Designing a minibinder against an archaeal PIN domain protein

Target, an archaeal PIN domain-containing protein: MERVVLDTNLFINLMIETELTEKAKFLLKKVVTNYKPIILSNIFEETIFILIREELKVRGNISRFHEVIDYIEKRDYKDMKLYKEFINLLNDLNIEFLTNRFDVSDFKDILEGYRLLPNDALIAATCRFYGIRRIATFDDDFRRVKFLKVVEV

Starting design, a 63-residue minibinder: MRFRIWEVQLYVLDVLDLQLDRAMARVRESGGDPEVLAELERAKAKVRATKARIERRQREEAQ

A model of the two together, with the target as the first chain:
Amino acid sequence: MERVVLDTNLFINLMIETELTEKAKFLLKKVVTNYKPIILSNIFEETIFILIREELKVRGNISRFHEVIDYIEKRDYKDMKLYKEFINLLNDLNIEFLTNRFDVSDFKDILEGYRLLPNDALIAATCRFYGIRRIATFDDDFRRVKFLKVVEV
Amino acid sequence: MRFRIWEVQLYVLDVLDLQLDRAMARVRESGGDPEVLAELERAKAKVRATKARIERRQREEAQ
Repeated sequence: MERVVLDTNLFINLMIETELTEKAKFLLKKVVTNYKPIILSNIFEETIFILIREELKVRGNISRFHEVIDYIEKRDYKDMKLYKEFINLLNDLNIEFLTNRFDVSDFKDILEGYRLLPNDALIAATCRFYGIRRIATFDDDFRRVKFLKVVEV
Repeated sequence: MRFRIWEVQLYVLDVLDLQLDRAMARVRESGGDPEVLAELERAKAKVRATKARIERRQREEAQ
């Protein structure tokens, strides 16, 4: 079964109610049922961090970096739910974890040649390394990457 | 801003149920081994039971 990388914005729009939530539900179901779903280490970390920050923002208007650090030091992660549910989702749907791997010169060529932000260039370079040709994302920037196809909703 | 914890749990169970239906269809097309079909039916029953428990908890917390 062909492998598909699942991008951060897919998970965020699934876990938090937005105008893209129904598209996120459809896209994740499509990938899990028709492909081999993959999460990369940088996507995992980014998603975890965003979910923590968004939960803290709602709970007490905690948004500054030092406020996040102070909260965790004082109260740890015991009361946080959103990132834990994300990890449960990954396990329940058998989403395979792969570490980011790339050649640094490849990364540079992809970053500059496709004019991607570094995090997106890391995703693309890792896809090239593993021979993964599909990504599930709402970020149109990946449509510029000649060796990748964006999964259509 | 609304977090979708119960909704995500129920969504995941609906996706698993779909995957089990597709697995059963494949088994039926390749000879229909009754032990494999029975195992898949037990898995579907577990998914339904879990979903019902989550739905009950969701209703109780809404009070």

The binder's first helix lay across a mostly helical site on the target. It offered nonpolar side chains (L14, M15, L28, V32, V58, L82, L89, L93), lysines (K25, K29, K81), acids (E55, E85, D92), threonines (T21, T33) and a loop bearing I16 and E17. All structures and binding effects described here were computed, not measured. Mutations always refer to the binder, and the starting sequence was the initial working design.

Trial 1 was R2Y+V12H+R22N. R2 had formed a salt bridge with target E17, V12 had rested against target L89, D92 and L93, and R22 had hydrogen-bonded to target T33 and N34. Predicted binding was greatly reduced, and the binder could not be placed reliably. A polar histidine may have suited the leucines poorly, although either lost arginine could also have mattered.

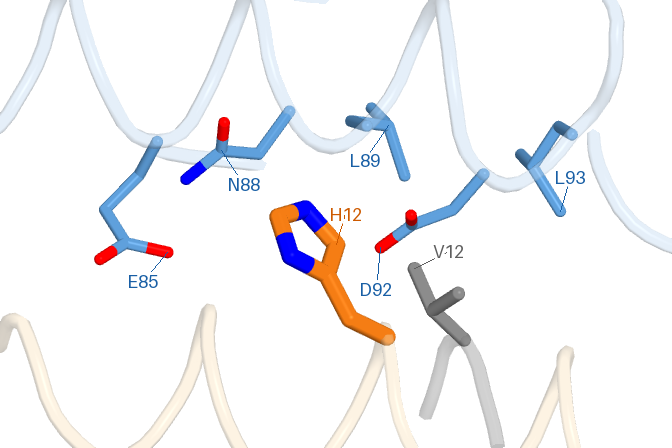
V12H near target E85, L89, D92 and L93, with the old side chain gray, the new one orange and target residues blue. Only one of the repeated predictions is pictured each time, with dashes for its possible hydrogen bonds; only those that persist from model to model count as bonds in the text.

Trial 2, R2E+R48K, reversed the charge facing target E17 and replaced a second-helix arginine that had no lasting target contact. Computed binding went down sharply. With no dependable pose, the cause remained unclear.

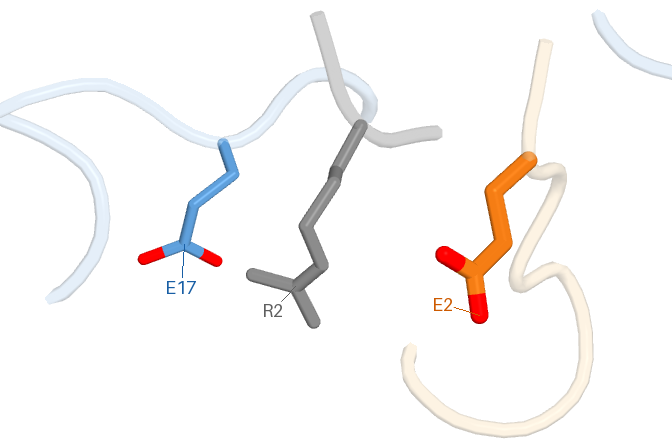
R2E near target E17, overlaid on the earlier pose.

In trial 3, M1I+Y11F+R22E, M1 had touched target I16, E54 and V58, Y11 had lain against target L14, K25 and L28 while hydrogen-bonding to the K25 and K29 backbone, and R22 had held target T33 and N34. Predicted binding was essentially unchanged, so the working design stayed. I1 kept only V58 and E22 lost contact, but F11 occupied the tyrosine's site, suggesting that the hydroxyl was dispensable.

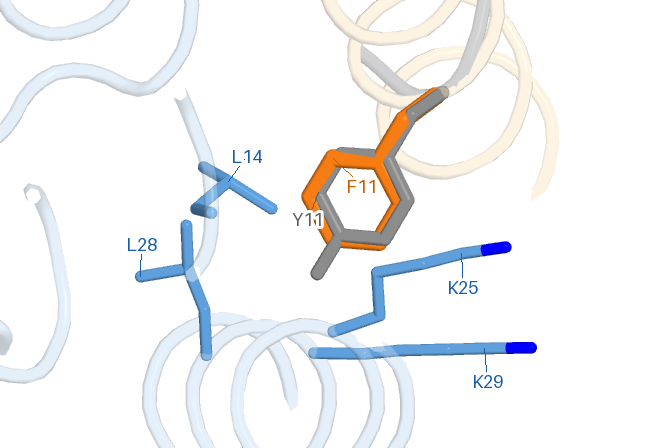
Y11F among target L14, K25, L28 and K29.

Trial 4, R2N+R4Y, replaced two arginines paired with target E17. R4 had also hydrogen-bonded to the backbone of target L14 and M15. The modelled interface deteriorated. N2 made no lasting contact and Y4 only grazed target E17 and K25, which probably loosened the hold on the loop.

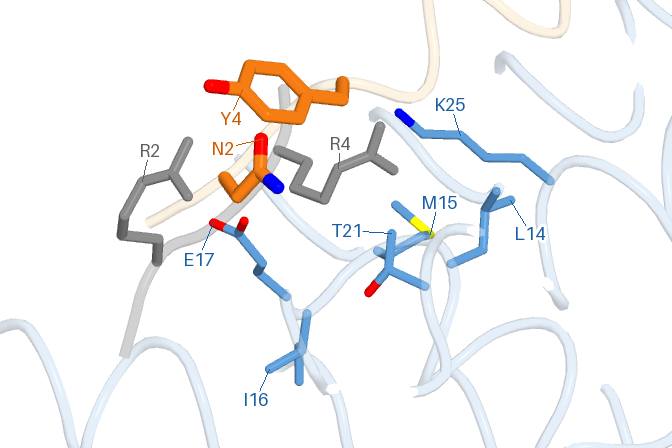
R4Y and R2N beside target L14, M15, I16 and E17.

Trial 5 combined V8L+Q9E+Q19R+R22Y. V8 had touched target L14 and M15, while Q9, Q19 and R22 had hydrogen-bonded to target E85, V32 and T33 respectively. The variant scored far below the working design and had no trustworthy pose. Repulsion between E9 and target E85 was one possible cause.

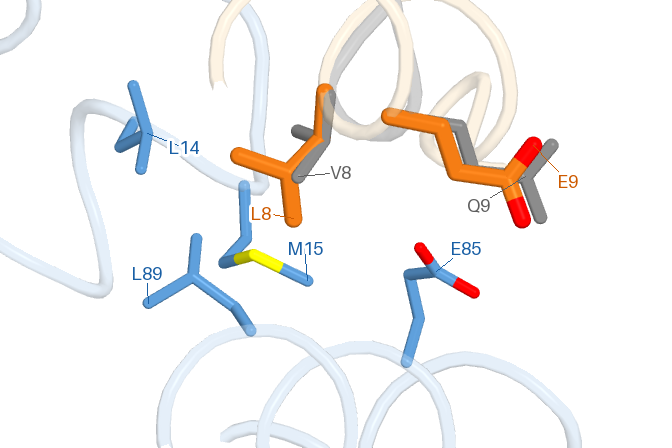
V8L and Q9E near target L14, M15, E85 and L89, overlaid on the earlier pose.

Trial 6 was R2E+Q9R+Y11F+R22Q, at positions that had engaged target E17, E85, the L14/L28 patch and T33 respectively. Predicted binding was improved, and this became the working design. R9 formed a salt bridge with target E85, and E2 switched to one with target K81. F11 kept the patch, and Q22 kept the T33 backbone bond. The new charge pairs plausibly helped, though neither was tested alone. R2E had also appeared in trial 2, so its effect may have depended on its companions.

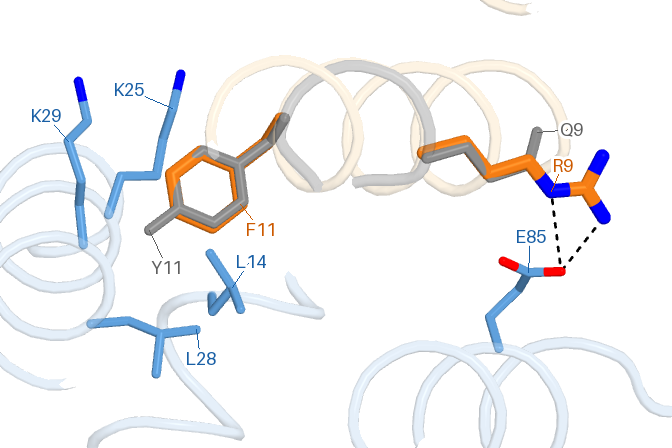
Y11F and Q9R with target L14, K25, L28, K29 and E85.

In trial 7, I5N+Q22T, I5 had leaned on target K81 and E85, and Q22 had bonded to the backbone of target T33. The pair was predicted to be very harmful. Both replacements merely brushed the target. Asparagine probably covered the nonpolar stems of those charged side chains poorly, and threonine had less reach than glutamine.

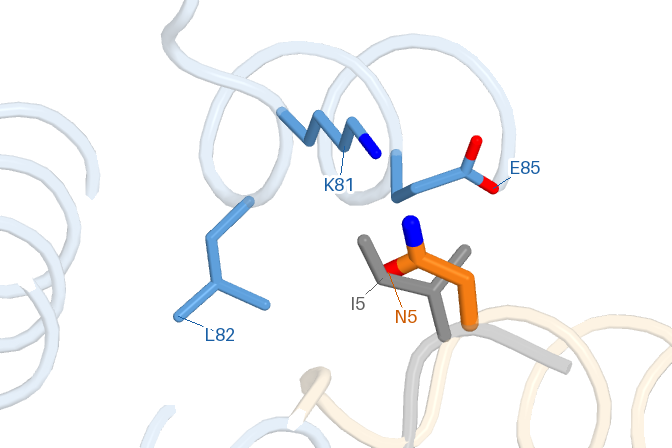
I5N beside target K81, L82 and E85.

Trial 8, M1H+I5T+F11W, altered the binder's contacts with target E55, V58 and L82 (M1), K81 and E85 (I5), and the L14/L28 patch (F11). Computed binding fell steeply, leaving no reliable pose. Tryptophan may have been too bulky, or the other replacements too polar.

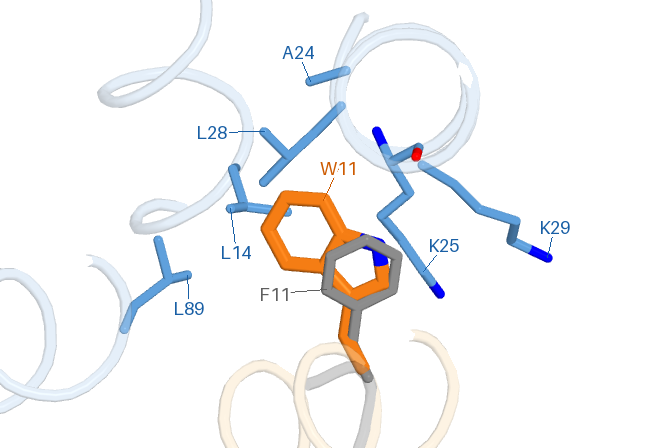
F11W near target L14, K25, L28 and K29, overlaid on the earlier pose.

Trial 9 was R9E+F11N+Q19E. R9 had paired with target E85, F11 had covered the patch, and Q19 had bonded to the backbone of target V32. The modelled interface deteriorated badly. The binder shifted to a different pose, with N11 out of contact, E19 skimming target T33 and E9 near the like charge of target D92. Losing both the ring and the salt bridge probably unseated the helix.

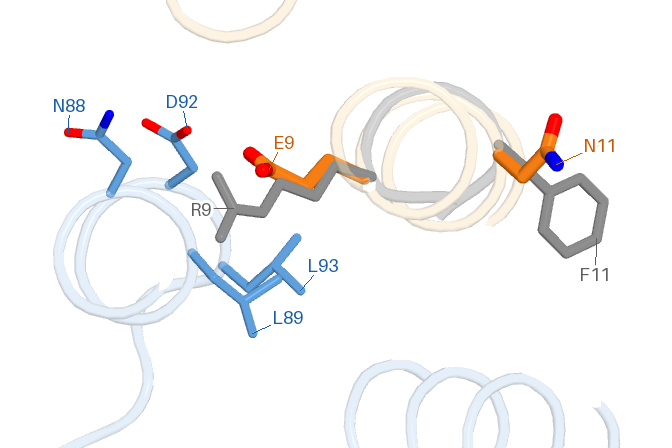
R9E and F11N with target N88, L89, D92 and L93, the old binder overlaid on the new pose.

Trial 10, M1K+V8Y+Q22D, changed residues touching target E55, V58 and L82 (M1), M15 (V8) and T33 (Q22). It scored far below the working design. K1 moved to target I16, D22 lost contact, and Y8 reached target L14, E85 and L89. However, binder R4, V12 and V15 each lost an interaction, so the large ring may have displaced its neighbours.

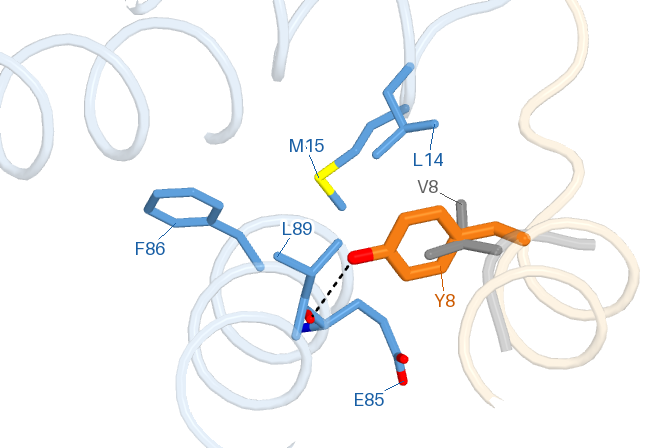
V8Y among target L14, M15, E85, F86 and L89.

In trial 11, L18I+Q19L, L18 had touched target K29 and T33, and Q19 had bonded to the backbone of target V32. Computed binding went up, and both mutations were carried forward. I18 kept the same partners, L19 settled against target V32 and T33, and binder V15 also reached V32. Nonpolar cover of this exposed valine seemed worth more than the hydrogen bond.

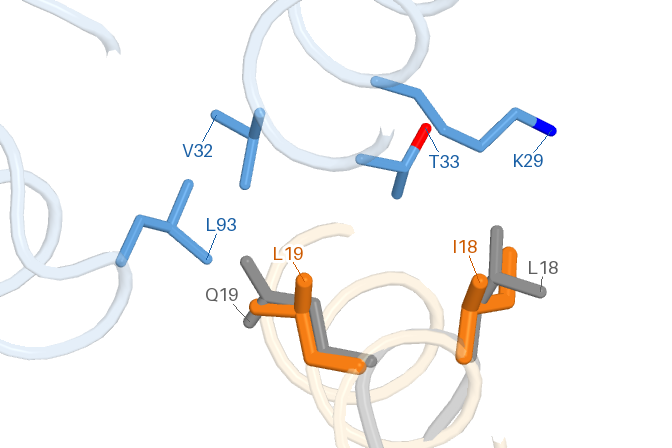
L18I and Q19L with target K29, V32, T33 and L93.

Trial 12 was I5D+L16V+I18L. I5 had touched target K81 and E85, L16 target L93, and I18 target K29 and T33. Predicted binding was much reduced. L18 kept its partners, but D5 and V16 made only glancing contact, and binder E2 lost its salt bridge. An acid beside target E85 and a shorter side chain over L93 were the likelier causes.

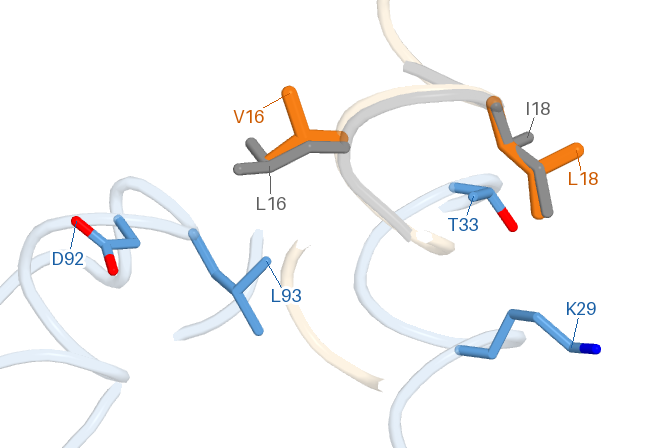
I18L and L16V near target K29, T33, D92 and L93.

Trial 13, E2K+F11V+V12S+L19V, changed the partners of target K81, the L14/L28 patch, L89/L93 and V32/T33 respectively. Together these were predicted to be very harmful. K2 bonded through its backbone to target E17, V11 missed both target leucines, S12 hardly met the target and V19 lost contact. The smaller side chains probably left nonpolar surface uncovered.

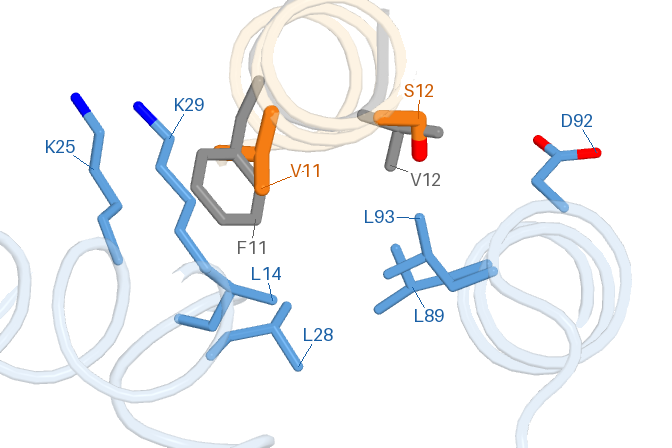
F11V and V12S facing target L14, L28, L89 and L93.

Trial 14 was R4K+I5L+F11I+V12E. R4 had held target L14 and E17, I5 target K81 and E85, F11 the patch, and V12 target L89, D92 and L93. Computed binding dropped a long way. K4 only skimmed E17, L5 kept only E85, and I11 kept only L14. E12 left the leucines and sat by target D92, where it was probably repelled.

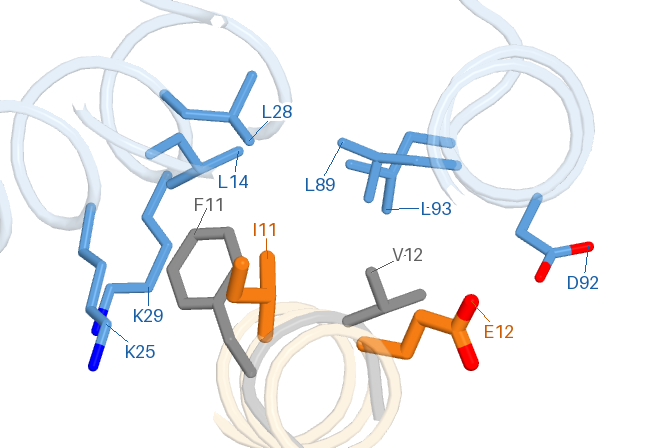
F11I and V12E with target L14, L28, L89, D92 and L93.

In trial 15, R4K+L19Q+Q22N, the old residues had engaged target L14 and E17, V32 and T33, and the T33 backbone respectively. The variant scored below the working design. K4 preserved the hydrogen bond and salt bridge, whereas Q19 touched only V32 and N22 lost contact. The loss therefore seemed to lie around target T33.

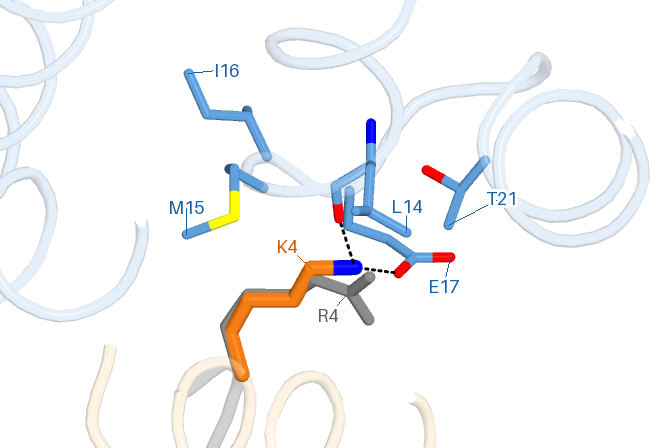
R4K beside target L14, M15, I16, E17 and T21.

Trial 16 was F11L+V15A. F11 had covered the patch, and V15 had nestled among target K29, V32 and L93. Predicted binding was reduced. L11 missed target L28, A15 made only light contact, and binder L19 lost target V32. Both replacements were nonpolar, so size and shape appeared to matter too.

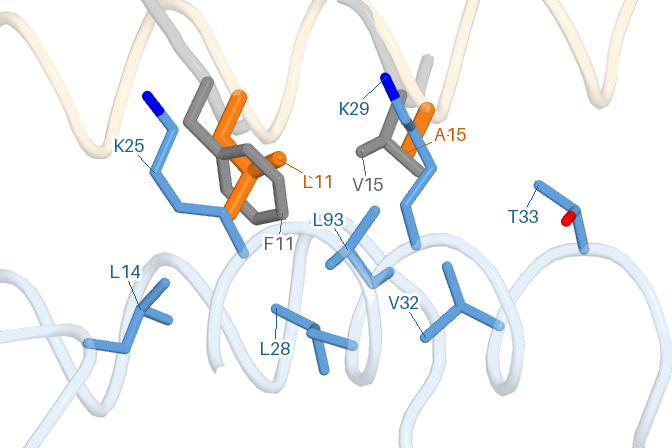
F11L and V15A with target L14, L28, K29, V32 and L93.

Trial 17, V15A+L19V+Q22N, shortened three side chains that had met target K29, V32, T33 and L93 between them. The modelled interface deteriorated severely. All three now only brushed the target, probably for lack of reach.

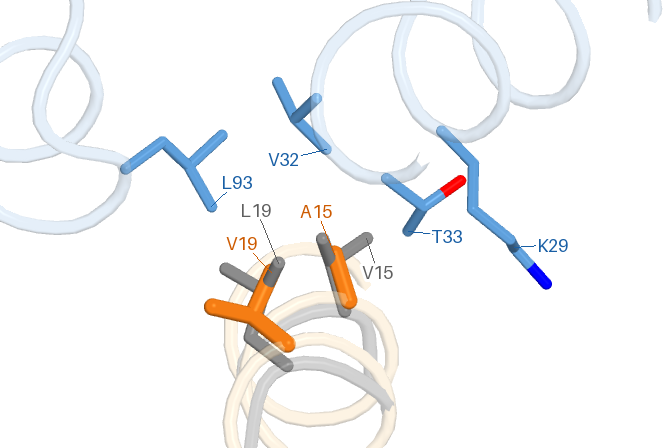
V15A and L19V near target K29, V32, T33 and L93.

In trial 18, R4H+W6L+L10I, R4 had bonded to the backbone of target L14 and paired with target E17, while W6 and L10 had no lasting target contact. The variant scored above the working design and replaced it. H4 gave up the salt bridge but kept the backbone bond and lay against target I16 and E17, while binder I5 shifted from target K81 to L82. Histidine may have fitted the loop better, though L6 and I10, still out of contact, could have helped indirectly.

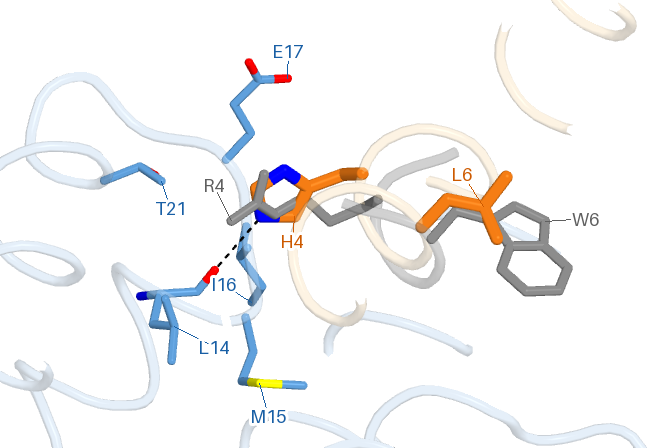
R4H and W6L with target L14, M15, I16, E17 and T21.

Trial 19 was M1W+E2D+I5D+R9H. M1 had touched target E55 and V58, I5 had touched target L82 and E85, and E2 and R9 had paired with target K81 and E85. Computed binding went down. W1 grazed target R59 and L82, D2 lost contact, and H9 made only a hydrogen bond to E85. The missing salt bridges and the like charge of D5 near E85 probably contributed.

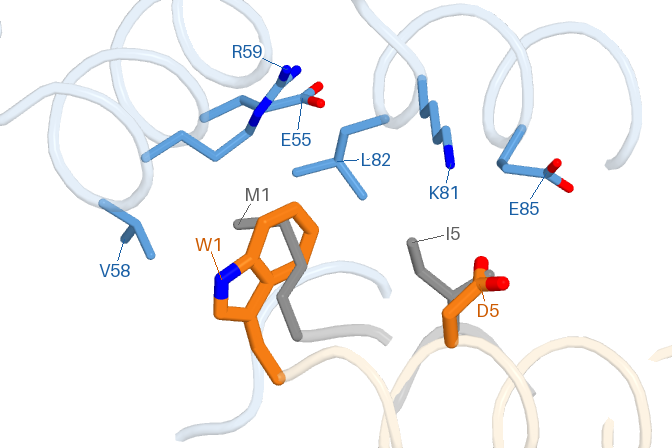
M1W and I5D near target E55, V58, R59, K81, L82 and E85.

The best design came from trial 18 and carried R2E+R4H+W6L+Q9R+L10I+Y11F+L18I+Q19L+R22Q. Its modelled interface was confident, and its predicted binding far exceeded that of the start.

Final design: MEFHILEVRIFVLDVLDILLDQAMARVRESGGDPEVLAELERAKAKVRATKARIERRQREEAQ

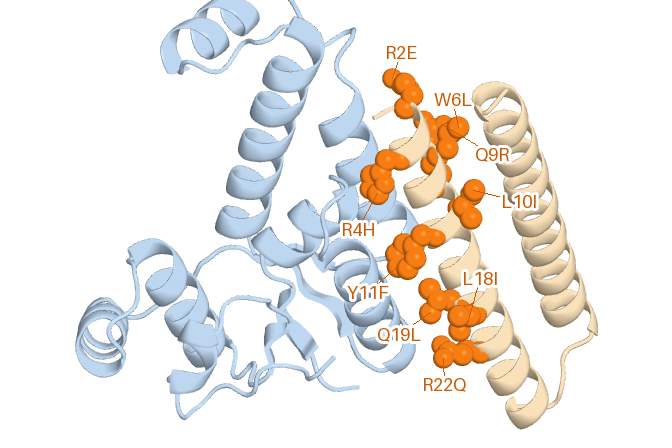
The final complex, with the target pale blue, the binder pale orange and side chains that differ from the start as orange spheres.

The predictions favored a nonpolar stripe along the binder's first helix, although mutations always came in groups and individual preferences remained inferences. F11 covered target L14, L28, K25 and K29, and V12 and L16 covered the surface around target L93. V15, I18 and L19 enclosed target K29, V32 and T33, while V8 met target M15, I5 met target L82 and E85, and M1 met target V58. Around this stripe, the predictions favored polar groups with enough reach: arginine at binder position 9 for target E85, glutamate at 2 for target K81, histidine at 4 for the target L14 backbone, and glutamine at 22 for the target T33 backbone. They disfavored acids at binder positions 5, 9 and 12, near target E85 and D92, as well as polar residues at 5, 11 and 12, shorter side chains at 15, 16 and 19, extra bulk at 8, and either a larger ring or no ring at 11.